Interviewer: The starting design is a 74-residue minibinder against a short-chain-fatty-acid--CoA ligase from Gammaproteobacteria, possibly one domain of it.

The target sequence is: MKVTLTFNEQRRAAYRQQGLWGDASLADYWQQTARAMPDKIAVVDNHGATYTYSALDHAASCLANWMLAKGIESGDRIAFQLPGWCEFTVIYLACLKTGAVSVPLLPSWREAELVWVLNKCQAKMFFAPTLFKQTRPVDLILPLQNQLPQLQQIVGVDKLAPATSSLSLSQILADNTL

The starting binder is: MIWIFILAANSFAQFFDVEFAENYAAQLIKESFGDGELSQYVVKQIEKIGKNSKTPEEFRKNHRKLAEEAERNS

Predicted structure:
């Protein structure tokens, strides 16, 4: 069974009415799909993580609630530098639920590219792995925070190693379970 | 799952010109999914969209259509 996100006339009408990115209608269609097929596997990644539609929606909702509690508003930019991990989808859906603008960053980008892009898009939050391919991407950005005056939260995606100096995505999800 | 990455890349186009947005979106798919048949097809379509889009708005519109096609075929 496939998940269908279609750009049809009803979605176009809702999109035009809001004068926004149109993400509200996508959030509605996502919610309908997750409710229709709660136990179906929605995402799998190369590290054996799986999420059903309901589990993915729940994780995204927990993250969205935390983002709102931290003052994220519609239109705010949320940057995340992740490979093809399930956490990419969790963060993307949380952005969809809050009206935040998702800014996915290339896994290969290093400090200079990251400082440049985070300033360009005025990101308020940055998510990156605690460990990826023997590097520690989230820890690379922490000492550069003085160059990133818009950035309010830095979150380690602690899939492969614990967070040591950053916030922990797994802890955020656990603390905000609904 | 590839269609979510296609949609996410669209937000980035609003900050850059079409050439940068095309190269970025293609590279995101390659780095996230490797060089399998689906990834290669999607990258080729992104390159077509960049070639045929004159403004960032056109790129975002056509790129969203690609995500919808990818979702329908997944």
């Amino acid at each position: 069974m496939k998940v269908t996100l279609t750009f049809n006339e009803q979605r176009r009408a809702a999109y035009r009415q809001q004068g926004l990115w149109g993400d509200a209608s996508l959030a509605d269609y996502w919610q309908q799909t997750a409710r229709a097929m709660p136990d179906k596997i929605a995402v799998v990644d190369n590290h054996g993580a799986t999420y059903t539609y309901s589990a993915l929606d729940h994780a995204a909702s927990c993250l969205a609630n935390w983002m709102l509690a931290k003052g994220i508003e519609s239109g705010d930019r949320i940057a995340f530098q992740l490979p093809g991990w399930c956490e990419f989808t969790v963060i993307y859906l949380a952005c969809l639920k809050t009206g935040a603008v998702s800014v996915p960053l290339l896994p290969s980008w290093r400090e200079a590219e990251l400082v440049w892009v985070l300033n360009k898009c005025q990101a308020k939050m940055f998510f990156a792995p605690t460990l990826f391919k023997q590097t520690r991407p989230v820890d690379l950005i922490l000492p550069l925070q003085n160059q990133l005056p818009q950035l309010q939260q830095i979150v380690g995606v602690d899939k492969l190693a614990p967070a040591t100096s950053s916030l922990s995505l797994s802890q955020i999800l656990a603390d905000n379970t609904l | 799952m590839i269609w979510i990455f296609i949609l996410a890349a669209n937000s980035f186009a609003q900050f850059f010109d079409v050439e940068f947005a095309e190269n970025y979106a293609a590279q995101l798919i390659k780095e996230s999914f490797g060089d399998g048949e689906l990834s290669q097809y999607v990258v080729k379509q992104i390159e077509k969209i960049g070639k045929n889009s004159k403004t960032p708005e056109e790129f975002r519109k056509n790129h969203r259509k690609l995500a919808e096609e990818a979702e329908r075929n997944s």

How does the binder sit?

Designer: The structures and binding changes here are all computed predictions, not laboratory measurements. The binder's first helix lies along the target's F88, Y92 and S102 to P104, with M1 in the loop just before it. Its second helix covers the target's P104 to W109, mostly a loop.

Interviewer: Take the first substitution. Does E31R favour binding or disfavour it?

Designer: The prediction disfavours it. E31, in the binder's second helix, rests against the target's P107 and hydrogen-bonds to both the backbone and side chain of S108. The variant cannot be placed reliably, so its contacts are unknown. Probably that loop needs a hydrogen-bond acceptor, which arginine's side chain is not.

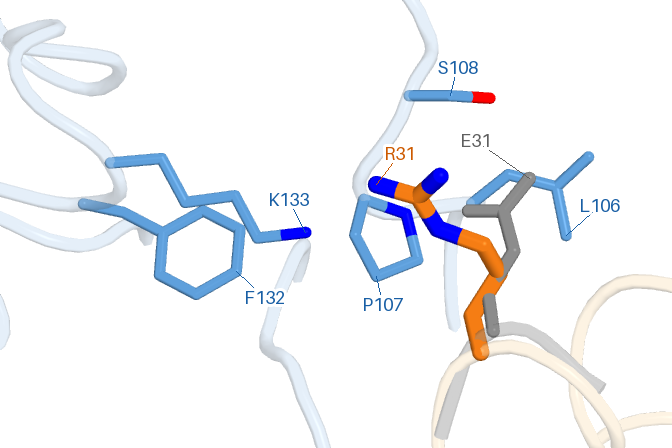
E31R is overlaid on the earlier pose near target P107 and S108, with the old side chain gray, the new one orange and target residues blue. The close-ups each come from a single predicted structure, whose polar contacts are dashed; a bond that most other predictions lack is treated as absent in the text.

Interviewer: Tell me if E68W compromises binding.

Designer: No, predicted binding is intact. E68, in the binder's fourth helix, has no consistent contact, while tryptophan reaches the target's L26 and Y29. That added contact brings no evident benefit, so the parent sequence, the best so far, stays unchanged.

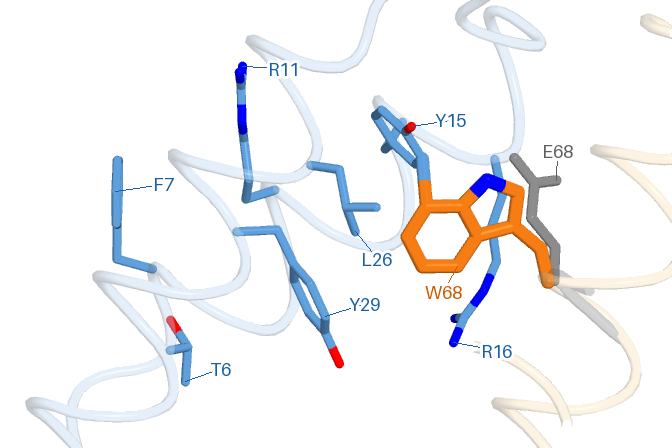
E68W is shown with target residues including L26 and Y29.

Interviewer: What does E68D do to the strength of the complex?

Designer: Nothing notable is predicted. Aspartate keeps the charge on a shorter side chain and, like glutamate, finds no lasting partner on the target.

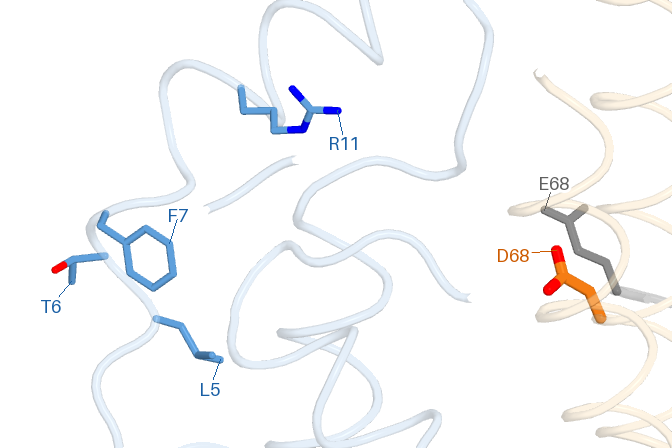
E68D is shown with target L5, T6, F7 and R11.

Interviewer: Say we engineer L28I into the binder. Gain, loss, or no real change?

Designer: A predicted loss. L28, in the second helix, fits against the target's P104 and L106, and with isoleucine the binder's placement becomes uncertain. The two are equally large, but isoleucine branches nearer the backbone, which may spoil the fit or the helix.

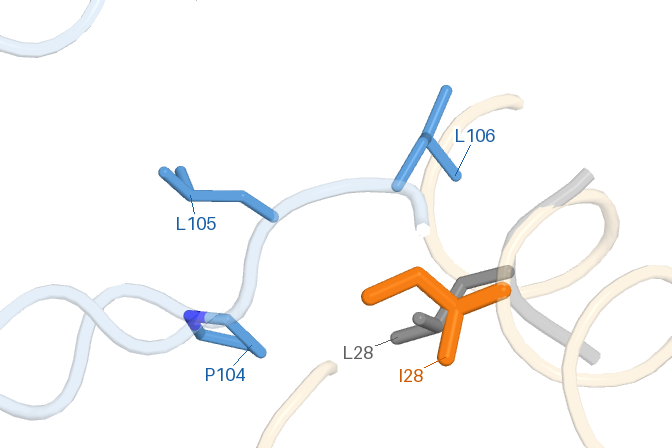
L28I is shown with target P104, L105 and L106.

Interviewer: Claim: the E71K variant and the parent sequence bind about equally. True or false?

Designer: False; the variant is predicted to bind better. E71, in the fourth helix, has no stable contact, whereas lysine hydrogen-bonds to the target's Y29. The binder also shifts: its F12 trades the target's V103 and V117 for P104, and its F15 gains the target's V101. Either the bond or the shift could contribute. E71K is carried forward.

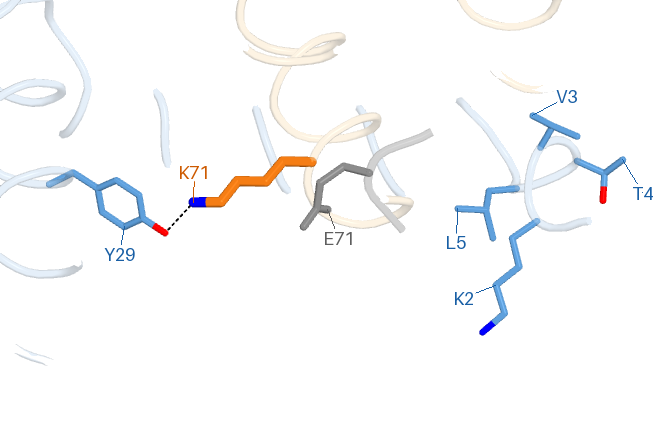
E71K is shown with target Y29 and K2 to L5.

Interviewer: Does F12A favour binding or disfavour it?

Designer: The prediction favours it greatly. In the first helix, F12 leans on the target's P104, while alanine meets V103. The binder moves again. Its M1 exchanges the target's G84 and W85 for A42 and Y53, its S11 settles against target S102, and its F5 leaves target P83. The bulky ring plausibly keeps the helix from seating well. F12A joins the parent sequence.

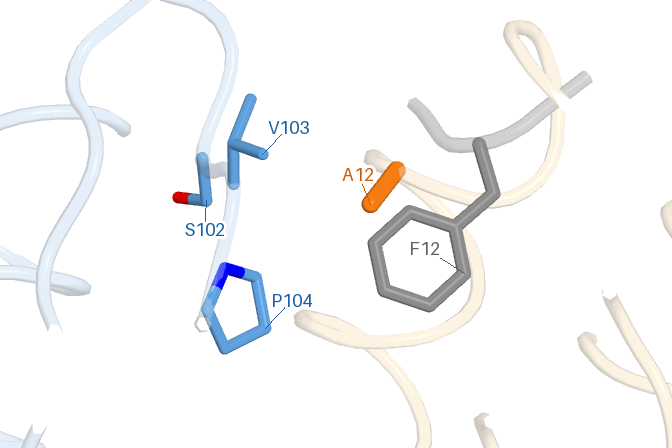
F12A is shown with target S102, V103 and P104.

Interviewer: Tell me if L7F compromises binding.

Designer: It doesn't; it strengthens predicted binding. Both side chains reach from the first helix to the target's L26 and Y92. With the partners unchanged, my inference is that the larger aromatic ring covers this hydrophobic patch more fully. L7F is kept too.

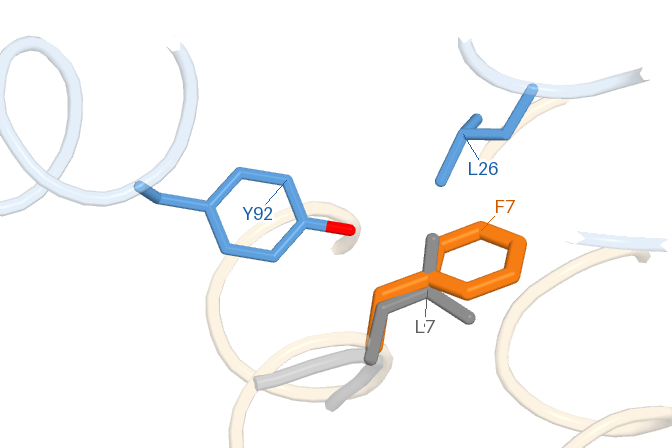
L7F is shown with target L26 and Y92.

Interviewer: What does A9G do to the strength of the complex?

Designer: It weakens the modelled complex sharply. Either residue only grazes the target's P104, though the binder's L28 loses contact with target F88. The contacts hardly explain so large an effect. Glycine's flexibility may destabilise the first helix.

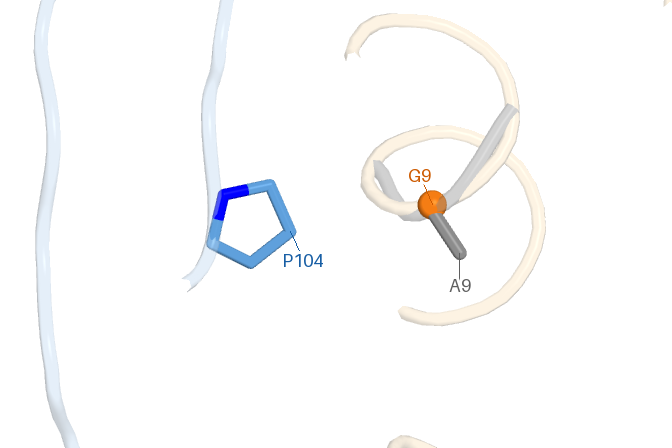
A9G is shown with target P104.

Interviewer: Say we put F5R into the binder. Gain, loss, or no real change?

Designer: No real change is expected. F5, in the first helix, touches the target's G84 and F88. Arginine retains F88, perhaps through the hydrocarbon part of its side chain. The parent sequence keeps phenylalanine.

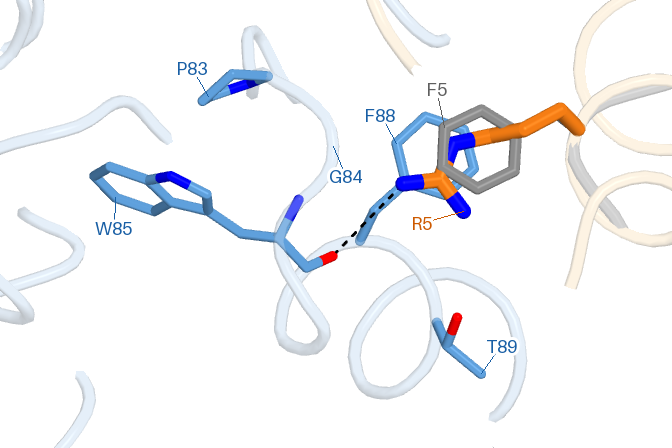
F5R is shown with target residues including G84 and F88.

Interviewer: Claim: the M1I variant and the parent sequence bind about equally. True or false?

Designer: False; its computed binding is far worse. The binder's M1 nestles among the target's W30, A42, V43 and Y53, while isoleucine only brushes A42. Packing also disappears between binder S11 and target S102, and between binder L28 and target F88. This pocket seems to suit methionine's long, flexible, unbranched chain.

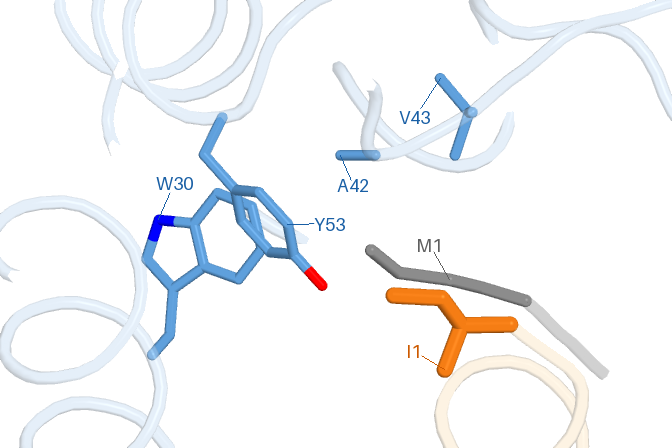
M1I is shown with target W30, A42, V43 and Y53.

Interviewer: Does R64K favour binding or disfavour it?

Designer: The prediction disfavours it heavily. R64, in the fourth helix, lies against the target's G22, hydrogen-bonds to its backbone and forms a salt bridge with D23. Lysine instead rests on the target's W21, and binder I4 loses target F88. Positive charge alone appears insufficient, perhaps because arginine's broad guanidinium group can engage both partners at once.

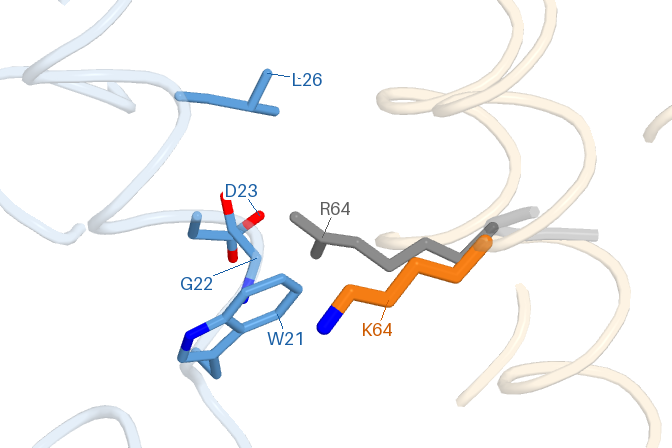
R64K is shown with target W21, G22, D23 and L26.

Interviewer: Tell me if K71A compromises binding.

Designer: Yes, predicted binding is compromised. In the current parent sequence, K71 lies against the target's Y29, which alanine scarcely reaches. Binder F16 gains contact with target K120, but apparently that does not compensate.

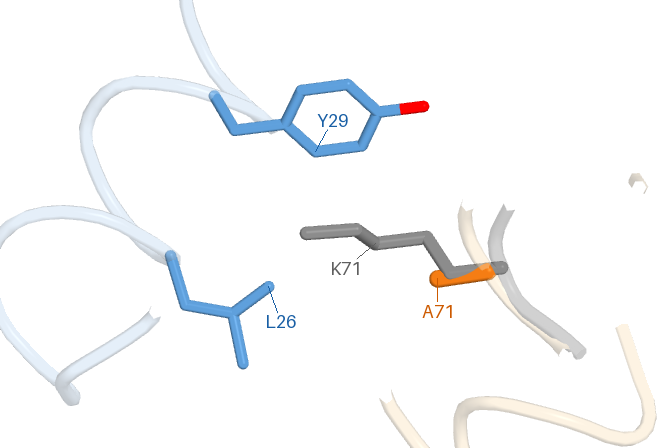
K71A is shown with target L26 and Y29.

Interviewer: What does R64S do to the strength of the complex?

Designer: It is predicted to weaken it. Serine gives up arginine's hold on the target's G22 and D23 and makes no consistent contact of its own. That again points to the guanidinium group, although the contacts do not settle why the lysine trial shows the larger loss.

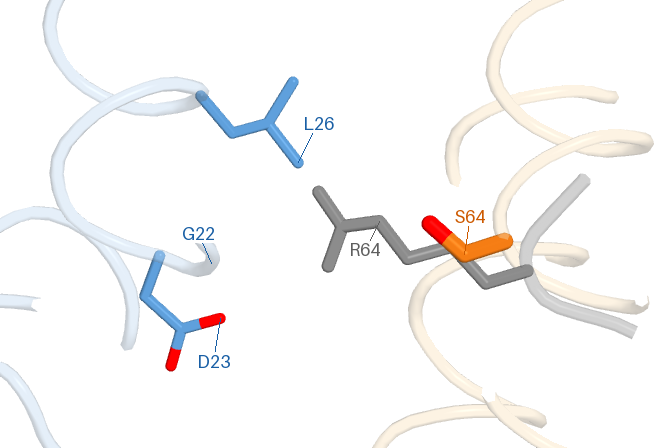
R64S is shown with target G22, D23 and L26.

Interviewer: Say we introduce K71R. Gain, loss, or no real change?

Designer: No real change in computed binding. Arginine lies against the target's Y29 as lysine does, suggesting that either long, positive side chain suits that ring. Lysine stays.

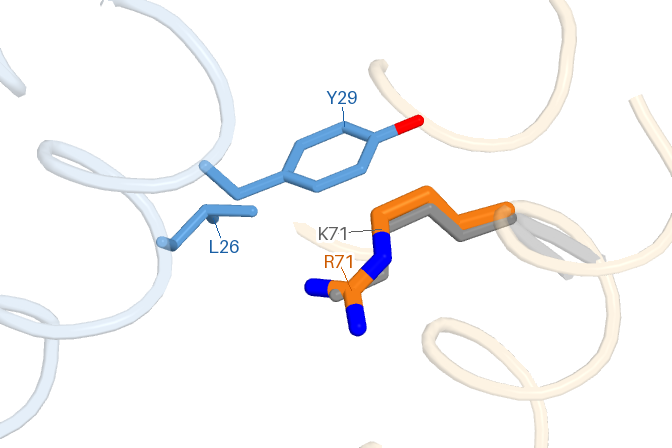
K71R is shown with target L26 and Y29.

Interviewer: Claim: the F5Y variant and the parent sequence bind about equally. True or false?

Designer: True, as modelled. Tyrosine keeps the target's F88 and loses G84, while binder F16 picks up target K120. As with arginine at this position, the G84 contact looks dispensable. The substitution is not carried forward.

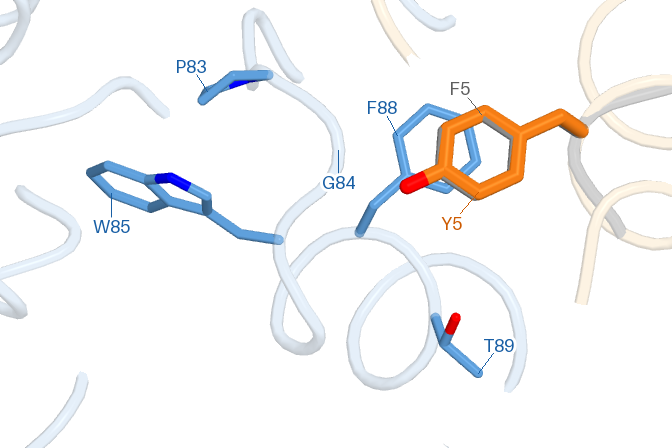
F5Y is shown with target residues including G84 and F88.

Interviewer: Which variant ranks best overall?

Designer: L7F/F12A/E71K, which has a confidently modelled interface and is predicted to bind far better than the start.

Its sequence is: MIWIFIFAANSAAQFFDVEFAENYAAQLIKESFGDGELSQYVVKQIEKIGKNSKTPEEFRKNHRKLAEEAKRNS

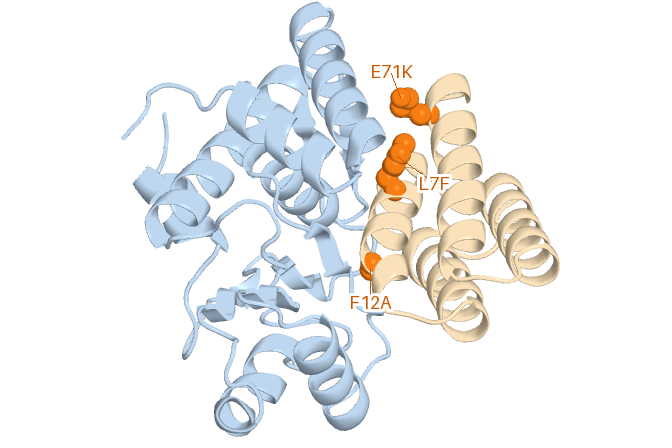
The whole final complex shows the target in pale blue, the binder in pale orange and the L7F/F12A/E71K side chains as orange spheres.

Interviewer: So what does this target want from a binder?

Designer: The predictions favour a closely fitted hydrophobic face with specific polar contacts around it. That means methionine at binder position 1 for the pocket at target W30 and Y53, phenylalanine at 7 for target L26 and Y92, small alanine at 12 against target V103, and leucine at 28 for target F88, P104 and L106.

On the polar side, they favour glutamate at 31 for target S108, arginine at 64 for target G22 and D23, and lysine or arginine at 71 for target Y29. Binder S11 and Y24 also hydrogen-bond to the target's backbone, though no trial tests them. Binder positions 5 and 68 tolerate the alternatives tried.

The predictions argue against a bulky ring at 12, glycine at 9, arginine at 31, serine at 64, and alanine or glutamate at 71. Even seemingly conservative substitutions are best avoided where shape appears to matter: isoleucine at 1 or 28, and lysine at 64.